Substitutions in a nanobody against a Streptomyces LysR substrate-binding domain-containing protein

Target sequence: MAHMLAEDDQVVIRLAWWERAAARRGDVRVPLAAVRRVTVEPDWWRALRGIQESGICVPGALCLGTRRHQAGKDFAAIRPGRPVVCIELWSSTPFRLLAVSARDDVEAEAAAGLFRRVAPRIDASTPWRQPLPVPDESE

Starting nanobody (VHH) sequence: EVQLVESGGGLVQPGGSLTLSCAASGFTVSDNLMAWYRQAPGKKRELVAYIFPDGFTGYMKSVKGRFTISRDNAKNSVYLQMNSLRAEDTAVYYCAAMIFRTSRVYWGQGTLVTVSS

Predicted complex (target, then binder):
Amino acid sequence: MAHMLAEDDQVVIRLAWWERAAARRGDVRVPLAAVRRVTVEPDWWRALRGIQESGICVPGALCLGTRRHQAGKDFAAIRPGRPVVCIELWSSTPFRLLAVSARDDVEAEAAAGLFRRVAPRIDASTPWRQPLPVPDESE
Amino acid sequence: EVQLVESGGGLVQPGGSLTLSCAASGFTVSDNLMAWYRQAPGKKRELVAYIFPDGFTGYMKSVKGRFTISRDNAKNSVYLQMNSLRAEDTAVYYCAAMIFRTSRVYWGQGTLVTVSS
């Protein structure tokens, strides 16, 4: 199951072998310096923005891969019914958002707290966060 | 050639139980996302239950606590245990395989479950 960790001054999304196969890519790595905000989204569907560009999306079961929207691209590894750790990135990166399901609220908040502490360029000006945009309908 | 064959459907009274089976060939069930869908007359096909390679499962809200998905890797088969059946569970039930390596989705032909007094 995909999970987030901090390693070598990077955010790493580590993918299981079947996730790498379905997403047609390896682990996602971005610099910790690229992290702008970290939030926990308890409503998993709100973390899905735009339309599936690559990977697989099985409604009700899994959305995994790259999603495209008007403001750029997101990487999603979301299992319905679980809280989602959302890492918003500064615009100098290929992704605008990294969204990965945690096992439960405790794990999600622990991961979010970790990234907020170790990321050197967290945007401290707005501790509150607007809800993520509703994904565009595309079926 | 991927093949999914469902069995175990039939007529059952409300409150009763059935076990659906899905025999798979052409791929390994434990390496892929396996699911049960159902389609009632006049409704869209809906996801009922699923199981991932690591054993993680999920269920639609209306069946959670009553239905259990499982697999037998030695028989390369997936099951749906349905308990406390209700009239609203009446549908054709489909086994589905989502092959991670190819991103292909395969469907069985379906098995009819009728819950009626």
């Amino acid at each position: 199951m995909a999970h987030m960790l901090a390693e070598d001054d990077q955010v790493v999304i580590r993918l299981a072998w079947w996730e790498r196969a379905a997403a047609r890519r390896g682990d996602v790595r971005v610099p910790l310096a690229a992290v702008r905000r970290v939030t926990v989204e308890p409503d998993w569907w709100r973390a899905l923005r735009g339309i599936q560009e690559s990977g697989i999306c099985v409604p009700g079961a899994l959305c995994l891969g790259t999603r495209r929207h008007q403001a750029g691209k997101d990487f999603a590894a979301i299992r319905p019914g679980r809280p989602v750790v959302c890492i918003e990135l500064w615009s100098s990166t290929p992704f605008r958002l990294l969204a990965v399901s945690a096992r439960d609220d405790v794990e999600a908040e622990a991961a979010a707290g970790l990234f907020r502490r170790v990321a050197p360029r967290i945007d401290a000006s707005t501790p509150w966060r607007q809800p993520l945009p509703v994904p565009d309908e595309s079926e | 050639e991927v093949q999914l064959v469902e069995s175990g459907g039939g007529l059952v009274q409300p409150g009763g139980s059935l076990t659906l089976s899905c025999a798979a060939s052409g791929f390994t069930v434990s390496d892929n996302l396996m699911a049960w869908y159902r389609q009632a007359p006049g409704k869209k096909r809906e996801l009922v239950a699923y199981i991932f390679p690591d054993g993680f499962t999920g269920y639609m809200k209306s069946v959670k606590g009553r239905f259990t998905i499982s697999r037998d890797n030695a028989k390369n088969s997936v099951y749906l245990q349905m308990n406390s059946l209700r009239a609203e569970d009446t549908a054709v039930y489909y086994c589905a395989a989502m092959i991670f390596r190819t991103s292909r989705v395969y469907w069985g032909q379906g098995t009819l479950v009728t819950v009626s007094s």

The target was a LysR substrate-binding domain-containing protein from Streptomyces, and the sequence shown may be only one domain of it. The site on the target comprised W17, W18, A21 and A22 in helical structure; I56, V58, A61 and L62 in strands; and M1, R24, G55, P59, G60, R79 and R82 in loops. It thus combined aromatic and aliphatic surface with several positively charged arginines.

Residues are numbered sequentially along each chain, not by an antibody scheme, and CDR1, CDR2 and CDR3 are the nanobody's variable loops. All structures and binding effects described here were predicted by computation, and none was measured in an experiment. The starting nanobody, which could not be placed reliably on the target, served as the current lead until a candidate outranked it.

1. The substitution R101Y exchanged a charged arginine in the binder's CDR3 for a neutral aromatic residue. With the starting pose uncertain, R101 had no assignable contacts. The candidate was a poorer predicted binder than the current lead and was dropped. Its own pose was also uncertain, so no structural reason could be given.

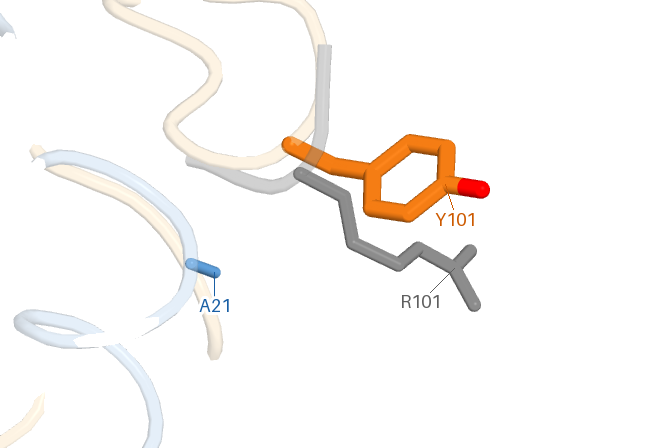
The binder's R101Y substitution is shown near target A21, with the old side chain in gray, the new one in orange and the target in blue. The close-ups each come from a single predicted structure, whose polar contacts are dashed; the description keeps to bonds found in a majority of the models.

2. F100Y added a hydroxyl to the neighbouring CDR3 phenylalanine, whose partners on the target were likewise unknown. The substitution was predicted to impair binding and was not kept. No dependable placement emerged to show what the hydroxyl had done.

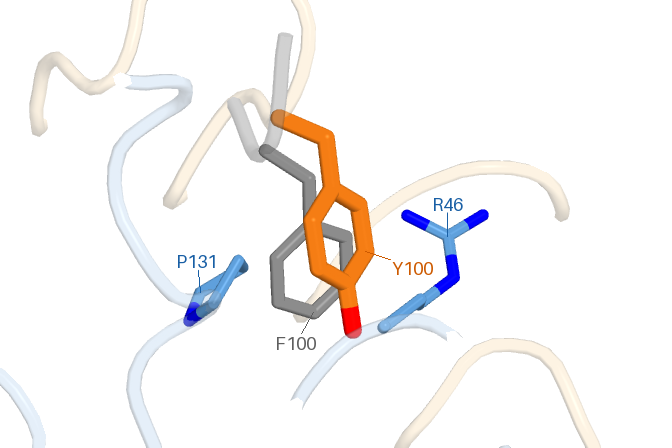
F100Y is shown with target R46 and P131, the old binder laid onto the new pose.

3. F100W gave the same binder position, still without defined contacts, the larger double ring of tryptophan. This candidate was expected to be a weaker binder, so F100 stayed. The binding mode remained unresolved, leaving the loss unexplained.

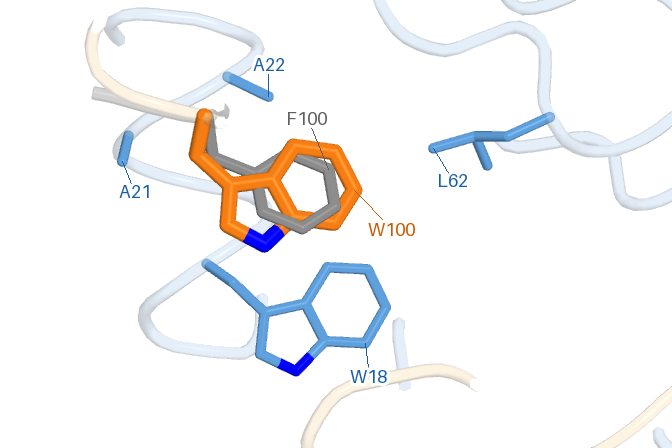
F100W is shown with target W18, A21, A22 and L62.

4. In CDR2, D54M replaced a short acidic side chain with a flexible nonpolar one. The aspartate had no established partner in the current lead. The change was predicted to destabilize the complex and was set aside. Here too, the structure was too uncertain to interpret.

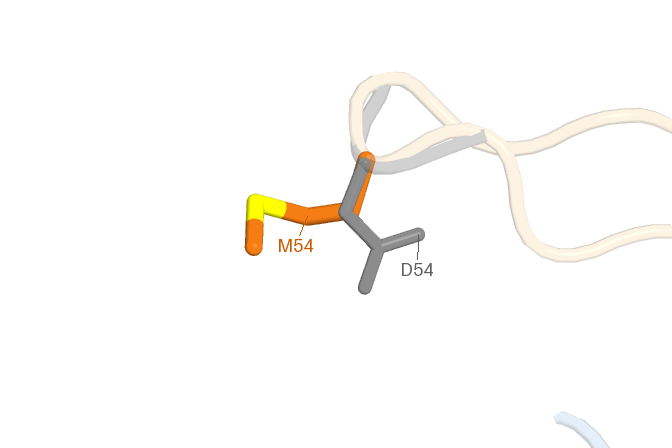
D54M is shown with the old binder laid onto the new pose and no target residue close enough to draw.

5. F52L swapped a CDR2 phenylalanine, again with no assignable contacts, for the smaller, branched leucine. The candidate was a far better predicted binder and became the current lead. The nanobody now adopted a well-defined pose, with its L52 resting against target W18. Leucine probably fitted beside the bulky tryptophan where a rigid phenyl ring could not, although there was no reliable earlier pose in which to check for a clash.

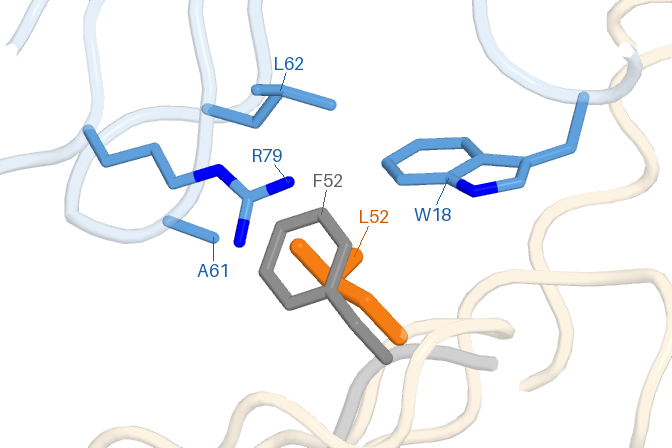
F52L is shown with target W18, A61, L62 and R79.

6. With L52 in place, S103N put an amide in place of a CDR3 hydroxyl that had hydrogen-bonded to target R24. Predicted binding was essentially unchanged, and the current lead kept its serine. N103 only grazed target R24 and I56. Losing the hydrogen bond at so little cost suggested that it contributed little, as often happens when water can satisfy the same groups.

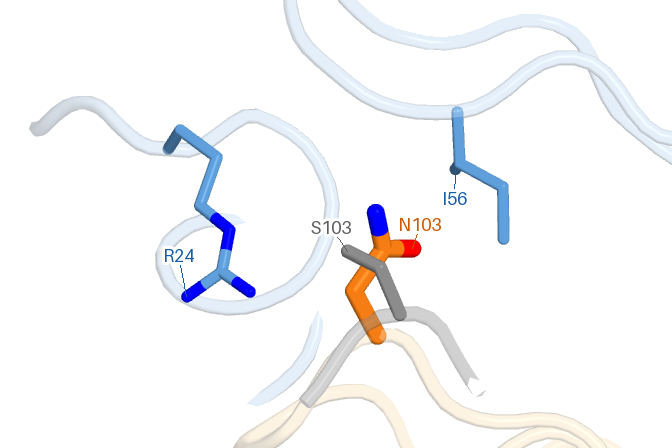
S103N is shown with target R24 and I56.

7. R101Y was tried again, now alongside L52, where the binder's R101 used its backbone to hydrogen-bond to target R24. The candidate was expected to be a weaker binder and was discarded. Y101 preserved that bond, which did not require a particular side chain, so the contacts did not account for the decline.

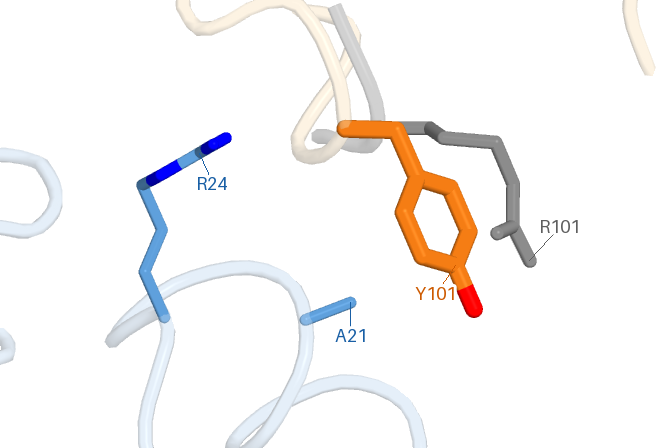
R101Y is shown with target A21 and R24.

8. Y50I replaced a CDR2 tyrosine that lay against target A61 and hydrogen-bonded to its backbone. The substitution was predicted to destabilize the complex severely, and Y50 was retained. Isoleucine still touched A61 but made no hydrogen bond. Elsewhere, binder L33 lost contact with target V58, and binder F100 with target A21. The tyrosine's reach and polar tip may therefore have helped to seat the whole nanobody.

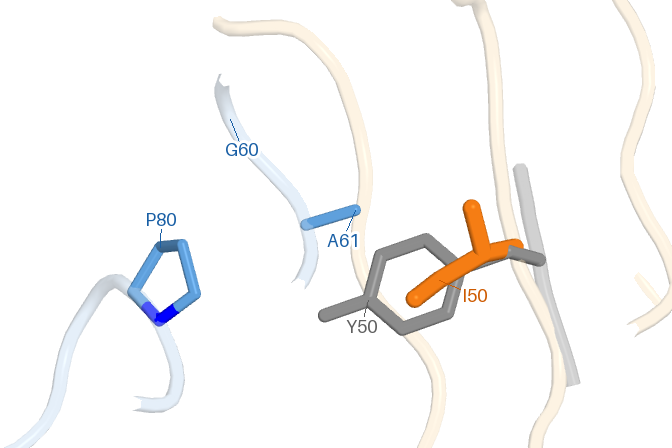
Y50I is shown with target G60, A61 and P80.

9. D54F put a phenyl ring in place of the CDR2 aspartate. In the current lead, that residue formed a salt bridge with target R79, touched W18 and hydrogen-bonded to the backbone of M1. The result was a far poorer predicted binder, which was not carried forward. It no longer had a reliable pose, plausibly because a bulky, uncharged ring could not reproduce the aspartate's polar interactions.

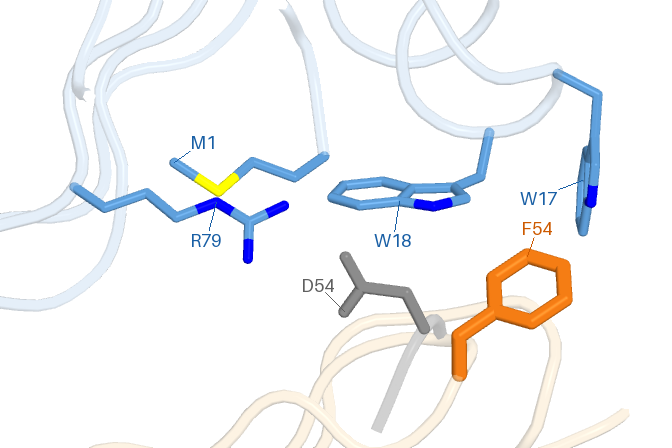
D54F is shown with target M1, W17, W18 and R79, the variant laid onto the earlier design's pose.

10. D54Y exchanged the same aspartate, with its links to target M1, W18 and R79, for a ring bearing a hydroxyl. This was predicted to impair binding greatly, and D54 stayed. Once more the nanobody could not be placed with confidence. A hydroxyl can form hydrogen bonds, but it apparently could not stand in for a compact negative charge beside an arginine.

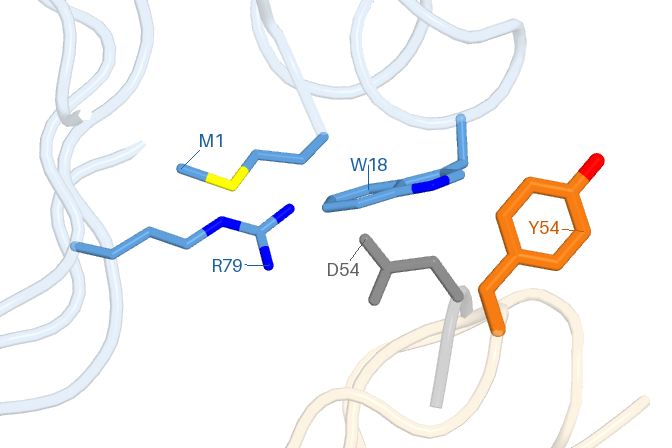
D54Y is shown with target M1, W18 and R79, the variant laid onto the earlier design's pose.

11. P53G removed the ring of a CDR2 proline that sat against target W18. The candidate was expected to be a much weaker binder and was rejected. Its position on the target became uncertain. Proline restricts the backbone whereas glycine frees it, so the substitution may have loosened the loop as well as removing nonpolar surface.

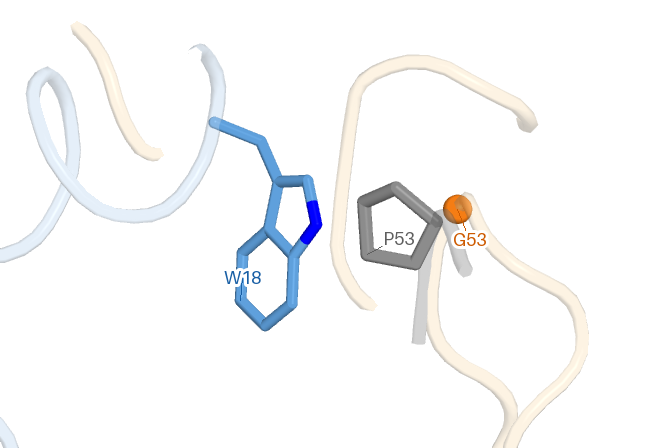
P53G is shown with target W18, the variant laid onto the earlier design's pose.

12. V105M lengthened a nonpolar CDR3 side chain that had made no consistent contact with the target. The substitution was predicted to stabilize the complex, and this candidate, carrying both L52 and M105, became the current lead. The methionine reached target V58. Its longer, flexible chain probably spanned a gap that valine could not, extending the hydrophobic contact along the target's strand.

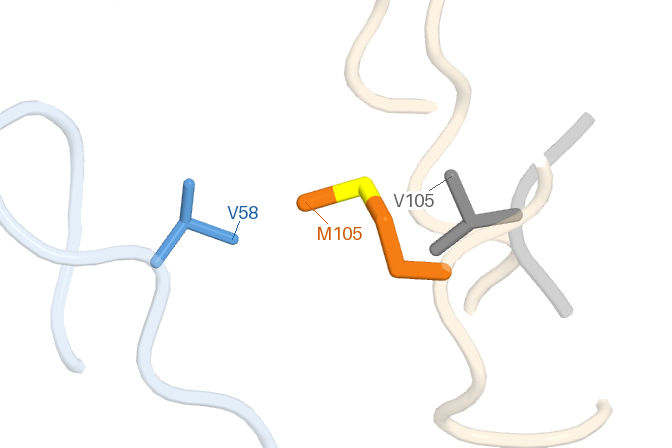
V105M is shown with target V58.

13. P53M introduced methionine in place of the binder's proline, which still lay against target W18. This gave a poorer predicted binder than the current lead, so P53 remained. M53 touched both target W17 and W18, and binder Y37 gained a hydrogen bond to the backbone of target P59. However, binder D54 lost its salt bridge to target R79, while binder D31 and F56 parted from target W17 and R82, respectively. Together with the glycine result, this suggested that proline held CDR2 in a shape that served its neighbours.

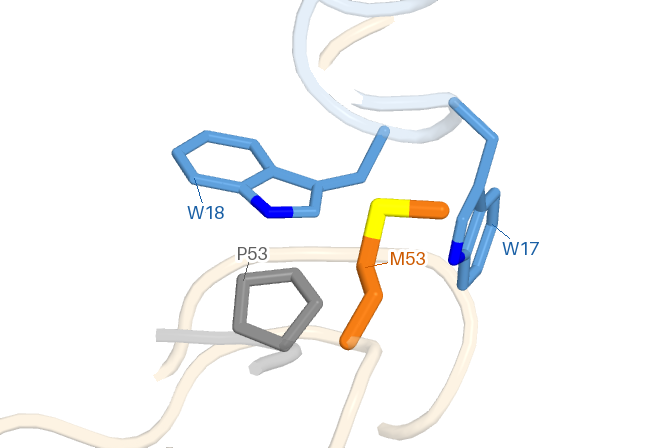
P53M is shown with target W17 and W18.

14. F100Y was revisited in the current lead, where the binder's phenylalanine nestled among target W18, A21, A22 and I56 and its backbone hydrogen-bonded to target R24. The added hydroxyl was predicted to impair binding sharply and was not adopted. Of those partners, Y100 kept only A22, and a hydrogen bond gained between binder S103 and target R24 did not compensate. The pocket seemed too snug and nonpolar for a hydroxyl, a reading consistent with the earlier setbacks for tyrosine and the larger tryptophan.

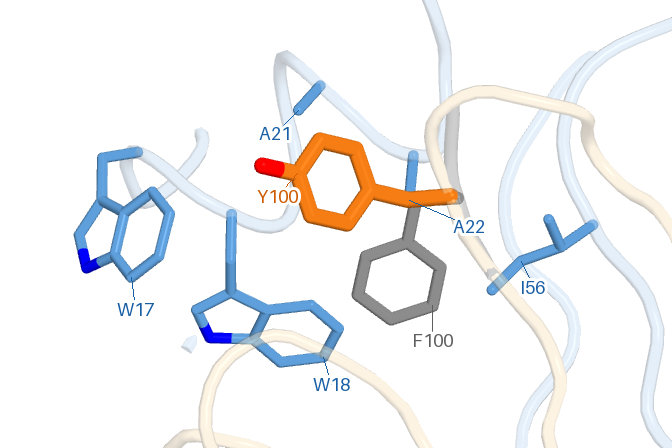
F100Y is shown with target W17, W18, A21, A22 and I56.

15. D54Y was repeated with M105 present, replacing an aspartate that touched target W18 and paired with target R79. The candidate was expected to be a weaker binder, and the current lead stood. Y54 lay against target W17 and hydrogen-bonded to it. Binder L33 also gained contact with target L62, and binder Y37 bonded to the backbone of target P59. Against these gains, the salt bridge disappeared, binder F56 left target R82, and binder F100 left target A21. Every replacement tried at position 54 had removed the charge and added bulk, so either could have contributed.

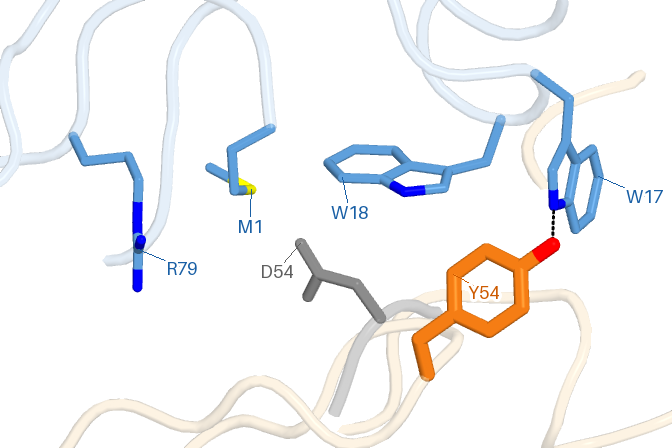
D54Y is shown with target M1, W17, W18 and R79.

The highest-ranked design was candidate 12, which carried F52L and V105M. It was a far better predicted binder than the starting nanobody, and its interface was modelled with confidence.

Final nanobody sequence: EVQLVESGGGLVQPGGSLTLSCAASGFTVSDNLMAWYRQAPGKKRELVAYILPDGFTGYMKSVKGRFTISRDNAKNSVYLQMNSLRAEDTAVYYCAAMIFRTSRMYWGQGTLVTVSS

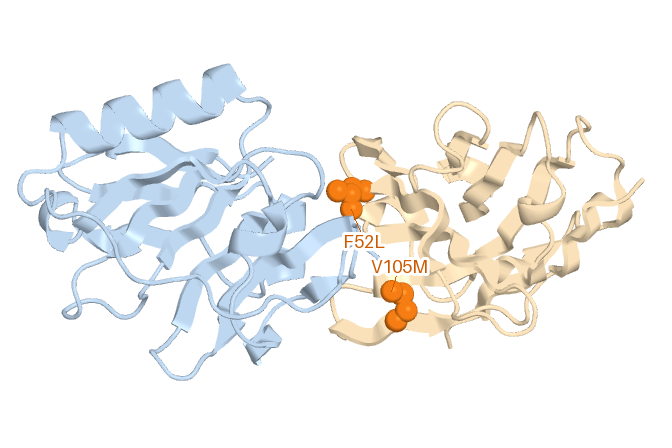
The whole final complex is shown with the target in pale blue, the binder in pale orange and the side chains that differ from the start as orange spheres.

The predictions favored a binder that fitted closely around target W18, using L52, P53 and D54 from CDR2 and F100 from CDR3. Position 52 did better with leucine than with phenylalanine, and position 53 with rigid proline. Position 54 called for a small acidic residue able to pair with target R79, and position 100 for a plain phenyl ring that also met target A21, A22 and I56.

A largely nonpolar set of binder residues covered the target's strands: L33, M98 and the long M105 met target V58, with M98 also reaching I56, while Y50 and framework L47 met target A61. Binder D31 and F56 touched target W17 and R82, respectively, and the backbone of binder F100 and R101 held target R24. Positions 31, 33, 47, 56 and 98 of the binder were never varied, so their preferences remained untested, while position 103 accepted serine or asparagine about equally.

The predictions disfavored bulky neutral residues at binder position 54, glycine or methionine at 53, larger or more polar rings at 100, isoleucine at 50 and tyrosine at 101. A longer side chain was favored where it added a nonpolar contact, but not where its new contacts came at the expense of the salt bridge and the surrounding fit.